# Side-chain replacements in a minibinder against a Sphingomonas antitoxin domain

The starting design is an 80-residue helical minibinder that meets its target mainly through its third and fourth helices and the loop leading into them. The target is an antitoxin Xre/MbcA/ParS toxin-binding domain-containing protein from Sphingomonas, and the sequence used may be a single domain of it.

Target sequence: MTDTIEDLYELGAMRASWHALAVRWAITPREMAAILPDGGIRNMTPPATTERRMRRMLALDHRLPFYDDADARAWLRTPIPQLGDLAPIDLLERGDAHVRELLRFAEWSFGR

Starting design: MSELARELAAAAERGGASPETIRRYLPARVDFVLDHPDLSDDLFSKDSVAAFRAKHNLSFPALLQVIYPLAQYRRERRAR

A model of the two together, with the target as the first chain:
Amino acid sequence: MTDTIEDLYELGAMRASWHALAVRWAITPREMAAILPDGGIRNMTPPATTERRMRRMLALDHRLPFYDDADARAWLRTPIPQLGDLAPIDLLERGDAHVRELLRFAEWSFGR
Amino acid sequence: MSELARELAAAAERGGASPETIRRYLPARVDFVLDHPDLSDDLFSKDSVAAFRAKHNLSFPALLQVIYPLAQYRRERRAR
């Protein structure tokens, strides 16, 4: 429940960070629609599922060991043999279970 | 071949790497581990990966061929 001005500010900052990330990662309109199925539709669908996916993508970005956005973009589109030869962008488009799988793989690969 | 090299090759094989891929990138993987001998939390920092990529003049696909099997090795060692 978003009961405070601080909660609304934090949510806005998180969404702004995600939009900046989408620009840095060169997410196309088609990819964005697939990644955030309710993101291009103005409806009253609860934002929790969209918010969770945005936060997981921000967490994924923090795990990547690449300074260069071009490398992050290439990584997103390079099939991962350990994940059935799906590219990260494909996993992001397939729903919450696959997004969790990708984040876990990144944490296992590059995390502490 | 050193013990480290044997362990890294075995880990890459368990992760599904071809024998040719193992041979091609094994020296680079050994070098990466020697720069970080206790497989510390900063092994895959942006600084470490960038320095390593520059040191070996790796293309981006080659970098992934090195770091994914190395990540597998690190996780296996930590599980011991």

All structures and changes in binding described here are predictions, and none has been measured.

On the binder's helix 3, K46 lies along target P65, F66 and Y67, V49 rests on P65, and A50 touches Y67. Binder D47 hydrogen-bonds to target Y67, and binder R53 forms a salt bridge with target D71.

Helix 4 covers a largely aromatic surface. Binder F60 sits against target F66, D71, A74 and W75, and binder L64 against W75 and T78. Binder I67 meets target F110, while binder Y68 hydrogen-bonds to W75 and touches F105 and F110. Near the target's C-terminus, binder F44 and A71 add side-chain contacts, binder R74, R75 and R78 bond to the backbone, and binder D41 pairs with target R112.

Each design is made from, and compared with, the best one so far, called the template. Replacements always refer to binder residues.

## 1. V49→T/L64→V

This pair is strongly disfavored by the calculation. In the template, V49 on helix 3 touches target P65, and L64 on helix 4 reaches target W75 and T78. The variant cannot be placed reliably, so its contacts are unknown. Threonine puts a hydroxyl into a nonpolar contact, while valine is shorter than leucine and less suited to a helix. Either could be responsible.

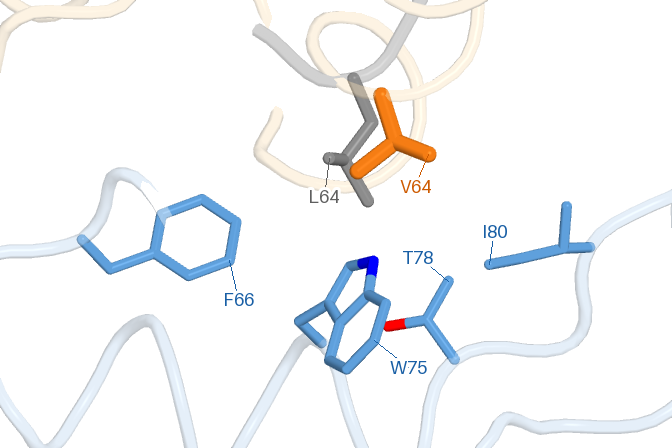
L64→V with target F66, W75, T78 and I80, showing the old side chain in gray, the new one in orange and the target's residues in blue. The close-ups each come from a single predicted structure, whose polar contacts are dashed; some don't hold up in repeat predictions, and the text doesn't count them.

## 2. D41→S/R75→D

The design carrying these replacements comes out behind in the prediction. Serine at loop position 41 still touches target R112 but loses the salt bridge. On helix 4, R75 lies against target W108 and bonds to the backbone of E107 and W108, whereas aspartate keeps only a hydrogen bond to W108.

Binder Y68, A71 and R74 gain contacts around target W108 and S109, without making up the difference. The cost may come from the lost charge pair or from placing a carboxylate near target E107, but the two replacements are not separated.

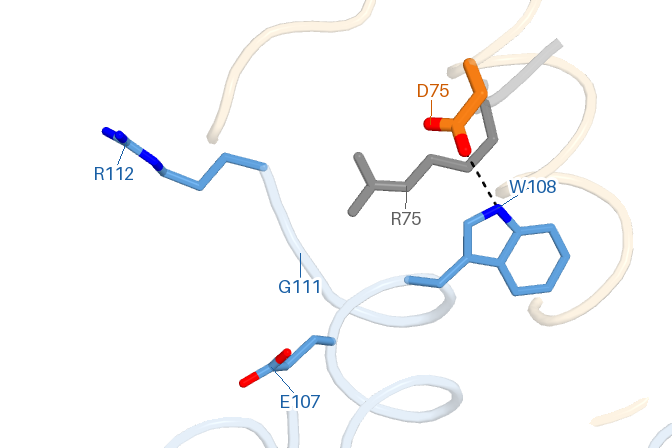
R75→D beside target E107, W108, G111 and R112.

## 3. T21→S

Serine at position 21 leaves predicted binding essentially unchanged. Neither residue at this helix 2 site makes a lasting contact with the target, so the missing methyl group probably matters little. Elsewhere, binder A50 loses touch with target Y67 at no evident cost. The starting design remains the template.

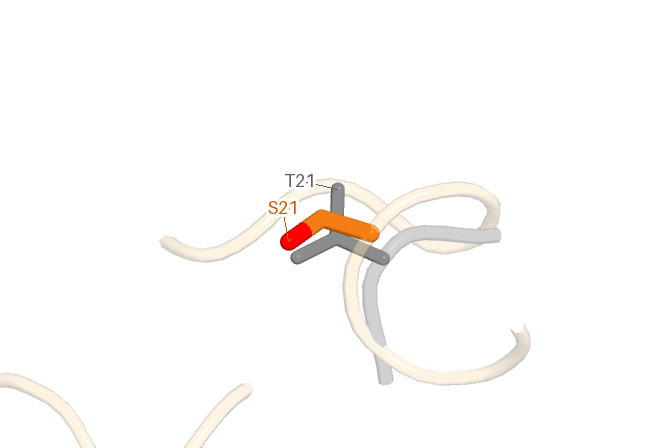
T21→S, with no target residue near enough to be drawn.

## 4. R75→S

With R75→S alone, the design comes out about level with the template. Serine gives up arginine's bond to the backbone of target E107 but still touches and hydrogen-bonds to W108. Binder Y68 gains contact with target S109, and binder A71 with W108.

Meanwhile, binder R74 and R78 lose their backbone bonds to target G111 and R112, and binder D41 fits less closely against R112. Gains and losses appear to cancel, and the replacement is not carried forward here.

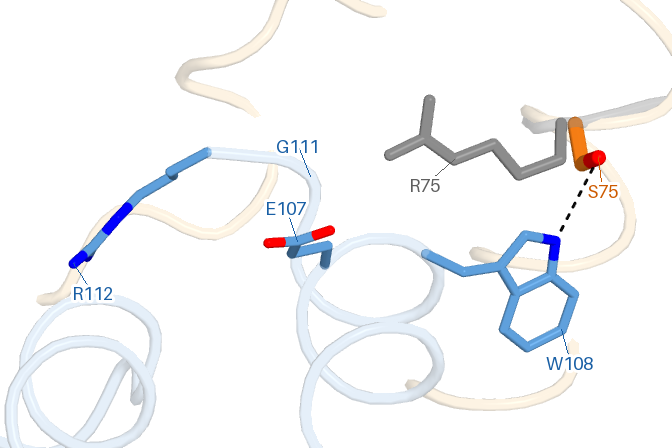
R75→S among target E107, W108, G111 and R112.

## 5. A50→L/R74→V

These replacements put the design far behind in the prediction. In the template, the small A50 on helix 3 touches target Y67, and R74 on helix 4 bonds to the backbone of target G111. No dependable binding arrangement emerges for the variant. Leucine may crowd the tyrosine, and valine has no side-chain donor to offer the backbone, but the loss cannot be assigned to one of them.

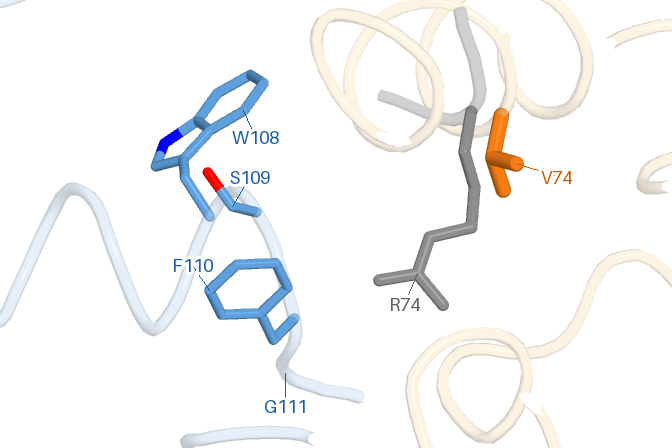
R74→V with target W108, S109, F110 and G111, the variant overlaid on the earlier design's pose.

## 6. F52→L/N57→G

The calculation favors this pair, and the design becomes the template. Position 52 is on helix 3 and position 57 in the following loop, and neither holds a steady target contact before or after. The visible change is that binder V49 now reaches target F66 as well as P65.

The benefit is presumably indirect. A smaller side chain at 52 could let helix 3 settle differently, and glycine could ease the turn into helix 4. Neither replacement is tested alone, so they share the credit.

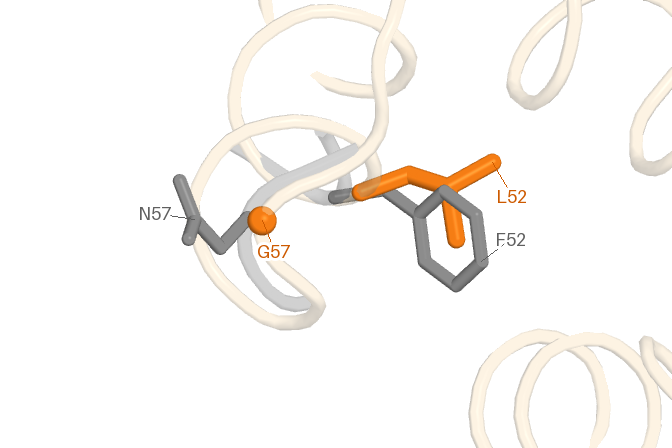
F52→L/N57→G, with no target residue within drawing range.

## 7. S45→E/K46→Y

The prediction places this design well behind the template. Loop residue S45 only grazes target P65, but K46 on helix 3 runs along target P65, F66 and Y67. After the replacements, the binder's position on the target is uncertain. A bulky ring may be unable to follow the path of lysine's flexible chain, although the larger, charged glutamate next door could also be the cause.

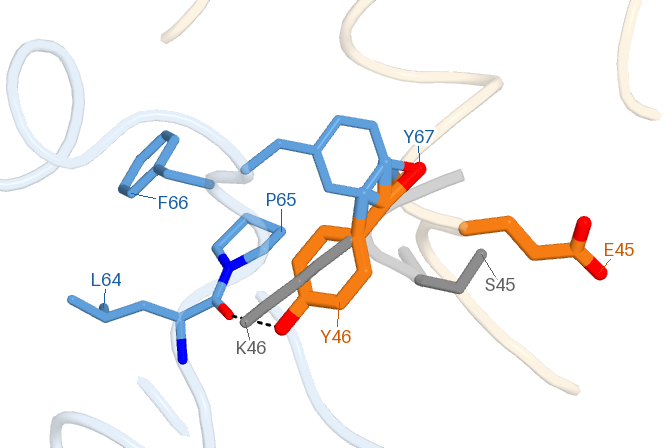
S45→E/K46→Y next to target L64, P65, F66 and Y67.

## 8. Y25→S

Y25→S is heavily disfavored by the calculation. Neither tyrosine nor serine at this helix 2 position makes steady contact with the target. Even so, binder V49 loses target F66, and binder R74 and R78 lose their backbone bonds to target G111 and R112. With losses at both ends of the interface, a reasonable inference is that the tyrosine supports the binder's own fold.

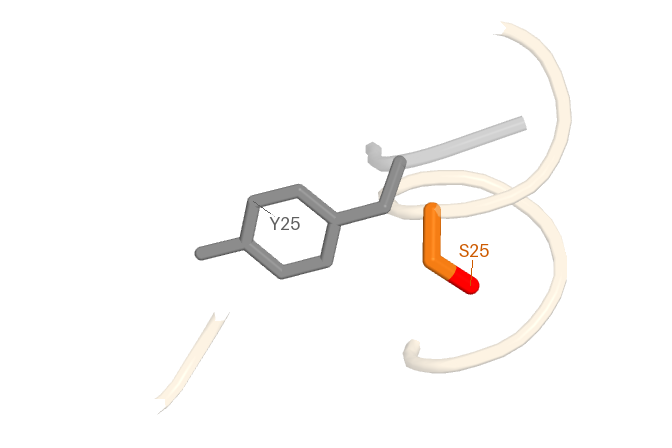
Y25→S, with no target residue close enough to appear.

## 9. F44→V

Valine at position 44 comes out far behind in the prediction. From its loop, phenylalanine lies against target S109 and F110. Valine keeps F110 and touches P65, but no longer reaches S109. Binder D41 and R78 also lose their polar links to target R112, and binder A50 loses target Y67. The large ring seems to fill a space that a short, branched side chain cannot.

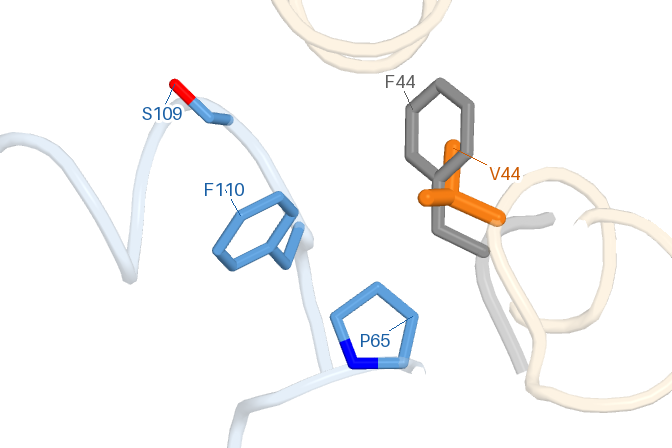
F44→V with target P65, S109 and F110.

## 10. R75→S

Made on the template containing L52 and G57, R75→S comes out ahead in the prediction and is carried forward. Here the arginine only leans on target W108, without the backbone bonds it has in the starting design. Serine keeps that contact and adds a hydrogen bond to W108.

Binder R74 shifts its backbone bond from target G111 to W108. Binder D41 exchanges its salt bridge with target R112 for a bond between their backbones, and binder A50 loses target Y67. The same replacement is neutral in design 4, so its value depends on context, perhaps because this arginine has less to give up.

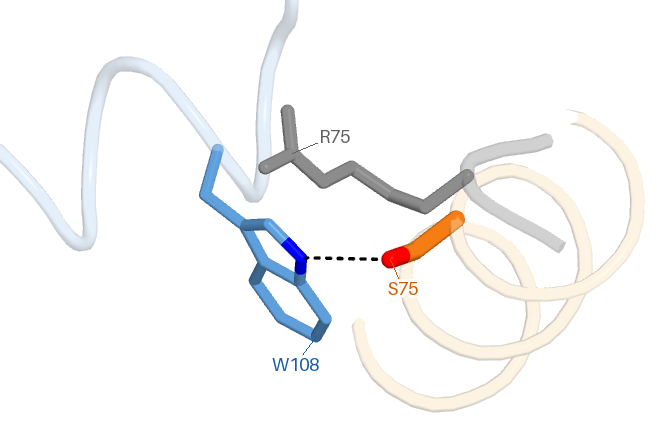
R75→S against target W108.

## 11. K46→D/A71→R

The calculation disfavors this combination by a wide margin. In the template, K46 covers target P65, F66 and Y67, while A71 on helix 4 sits close against target W108 and S109. The variant yields no trustworthy model of the complex.

Aspartate lacks lysine's long hydrocarbon stretch and reverses its charge, and arginine may not fit where alanine does. Both designs that replace K46 fare badly, but each includes another replacement, so the case for lysine is only suggestive.

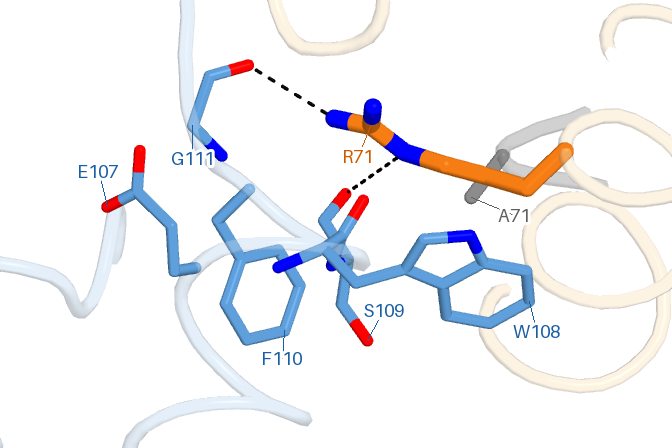
A71→R beside target E107, W108, S109, F110 and G111.

## 12. R24→E

Reversing the charge at position 24 is neither favored nor disfavored to any clear degree. This helix 2 site has no lasting target contact with either side chain, which probably explains the tolerance. Binder D41 loses some contact with target R112, and the template keeps R24.

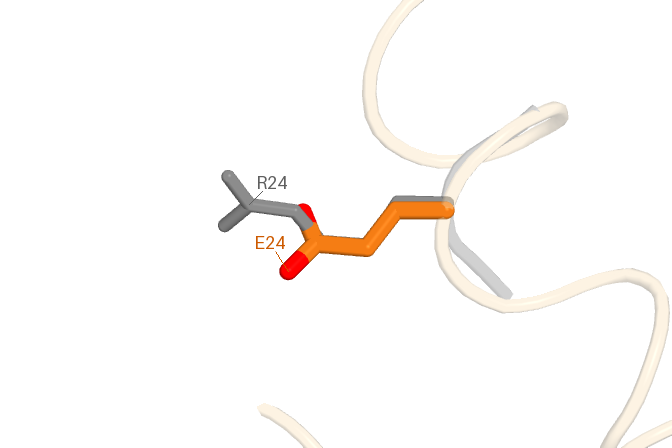
R24→E, with no target residue near enough to show.

## 13. L43→D

With aspartate at position 43, the design falls far behind in the prediction. Neither residue at this loop site contacts the target steadily. Binder D41 loses its backbone bond with target R112, and binder R74 loses a bond to the backbone of target S109. A new bond from the backbone of binder G15 to target Q82 does not compensate. Leucine may anchor the loop carrying D41 and F44 to the binder's core, a role poorly suited to a charged group.

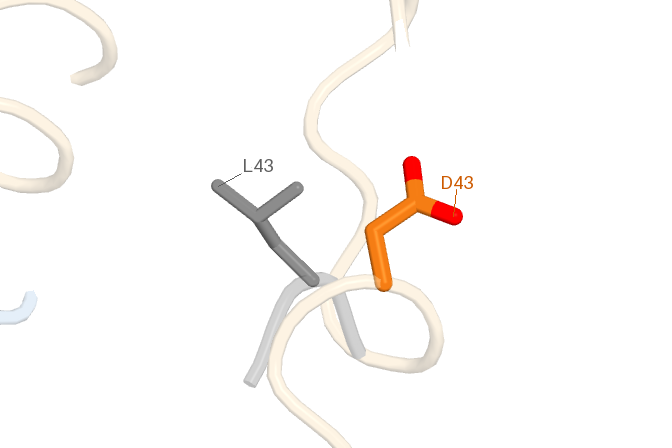
L43→D, with the old binder superimposed on the new pose and no target residue close enough to be drawn.

## 14. V49→P

Proline at position 49 is sharply disfavored by the calculation. The template's valine lies against target P65 and F66, whereas the variant has no well-defined placement. Proline lacks the backbone NH used in helical hydrogen bonding and may distort helix 3. Together with design 1, this is consistent with a need for a nonpolar residue that leaves the helix intact.

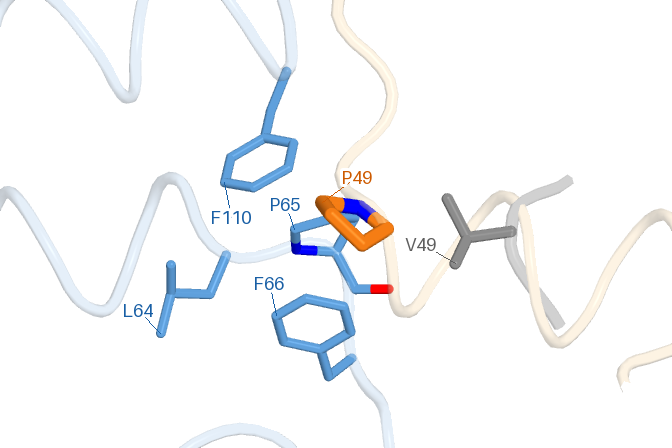
V49→P with target L64, P65, F66 and F110, the variant superimposed on the earlier design's pose.

## 15. I67→N

I67→N comes out a long way behind in the prediction. Isoleucine on helix 4 rests against target F110, and with asparagine the complex can no longer be modelled with confidence. The likely reason is that a polar amide is costly to bury beside a phenyl ring, which offers it no good hydrogen-bond partner.

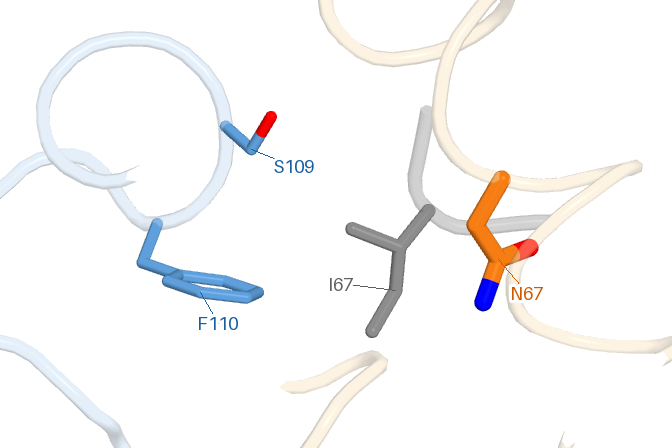
I67→N near target S109 and F110.

## 16. F44→L

Leucine at position 44 is strongly disfavored in the prediction. It keeps phenylalanine's contact with target F110 but loses S109. The bonds from binder D41 and R74 to the backbone of target R112 and S109 also disappear. Since leucine is larger than valine and still falls short, the site appears to need the reach or flat shape of the ring as well as hydrophobicity.

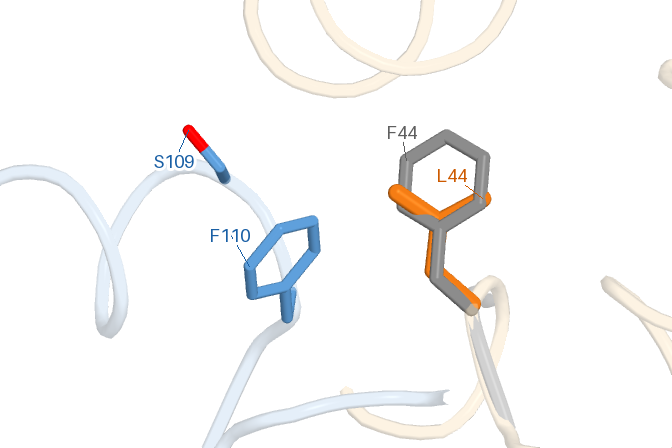
F44→L facing target S109 and F110.

## 17. P69→G

The calculation favors P69→G, and this design becomes the template. Position 69 lies within helix 4 and has no steady target contact with either residue. The only change at the interface is a lost contact between binder D41 and target R112, so the contacts do not explain the gain. Removing proline restores a backbone NH and may relieve strain next to binder I67 and Y68, although glycine is itself a weak helix former.

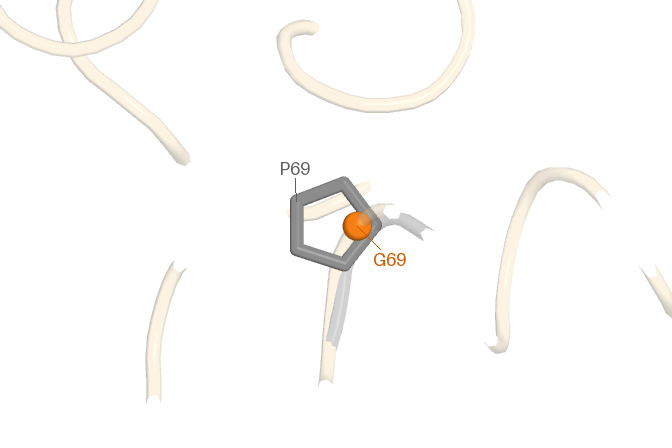
P69→G, with no target residue in drawing range.

## 18. F44→V

On the template that now includes S75 and G69, F44→V again comes out far behind in the prediction. As in design 9, valine touches target P65 and F110 and gives up S109. This time no other contacts are lost, which strengthens the inference that the phenylalanine's own fit is what matters.

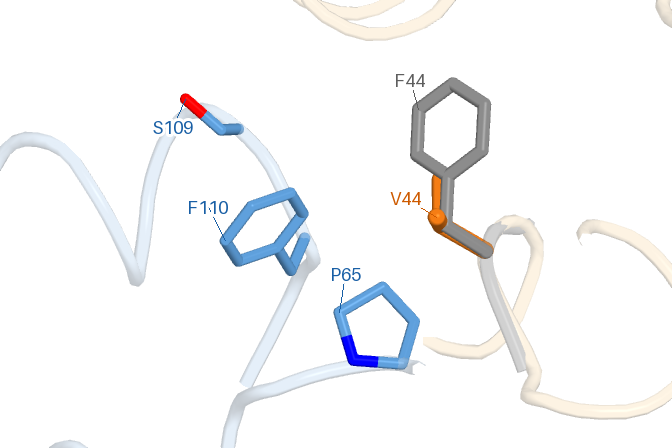
F44→V among target P65, S109 and F110.

## The resulting design

The best design overall is design 17, which carries F52→L/N57→G/P69→G/R75→S. It comes out far ahead of the starting design in the prediction, and its interface is modelled with confidence. Of the replaced positions, only 75 touches the target steadily.

Final sequence: MSELARELAAAAERGGASPETIRRYLPARVDFVLDHPDLSDDLFSKDSVAALRAKHGLSFPALLQVIYGLAQYRSERRAR

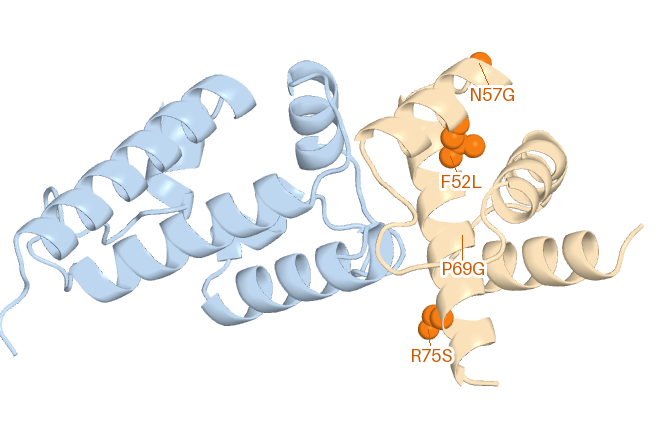
The whole final complex, with the target in pale blue, the binder in pale orange and the side chains that differ from the start as orange spheres.

## What this target wants from a binder

The predictions favor nonpolar cover for target F110, with phenylalanine at binder position 44 and a hydrophobic residue such as isoleucine at 67. Smaller aliphatic residues at 44 and a polar amide at 67 are best avoided. Binder F60, L64 and Y68 cover the patch around target W75, though none is replaced on its own.

Along target P65, F66 and Y67, the favored designs keep a long, flexible K46 and a nonpolar V49, and proline at 49 is strongly disfavored. Binder D47 and R53 supply polar links to target Y67 and D71, but their contribution is untested.

Around target W108 and S109, the predictions favor serine at binder position 75 once L52 and G57 are present. Binder Q72 also touches W108 in the final model. A small residue at 71 and a hydrogen-bond donor at 74 look worth keeping, though that evidence comes from paired replacements.

Away from the target, the predictions favor retaining binder Y25 and L43, combining L52 with G57, and having glycine rather than proline at 69. These positions probably shape how the binding surface is presented, so a lack of target contact does not make a residue safe to replace.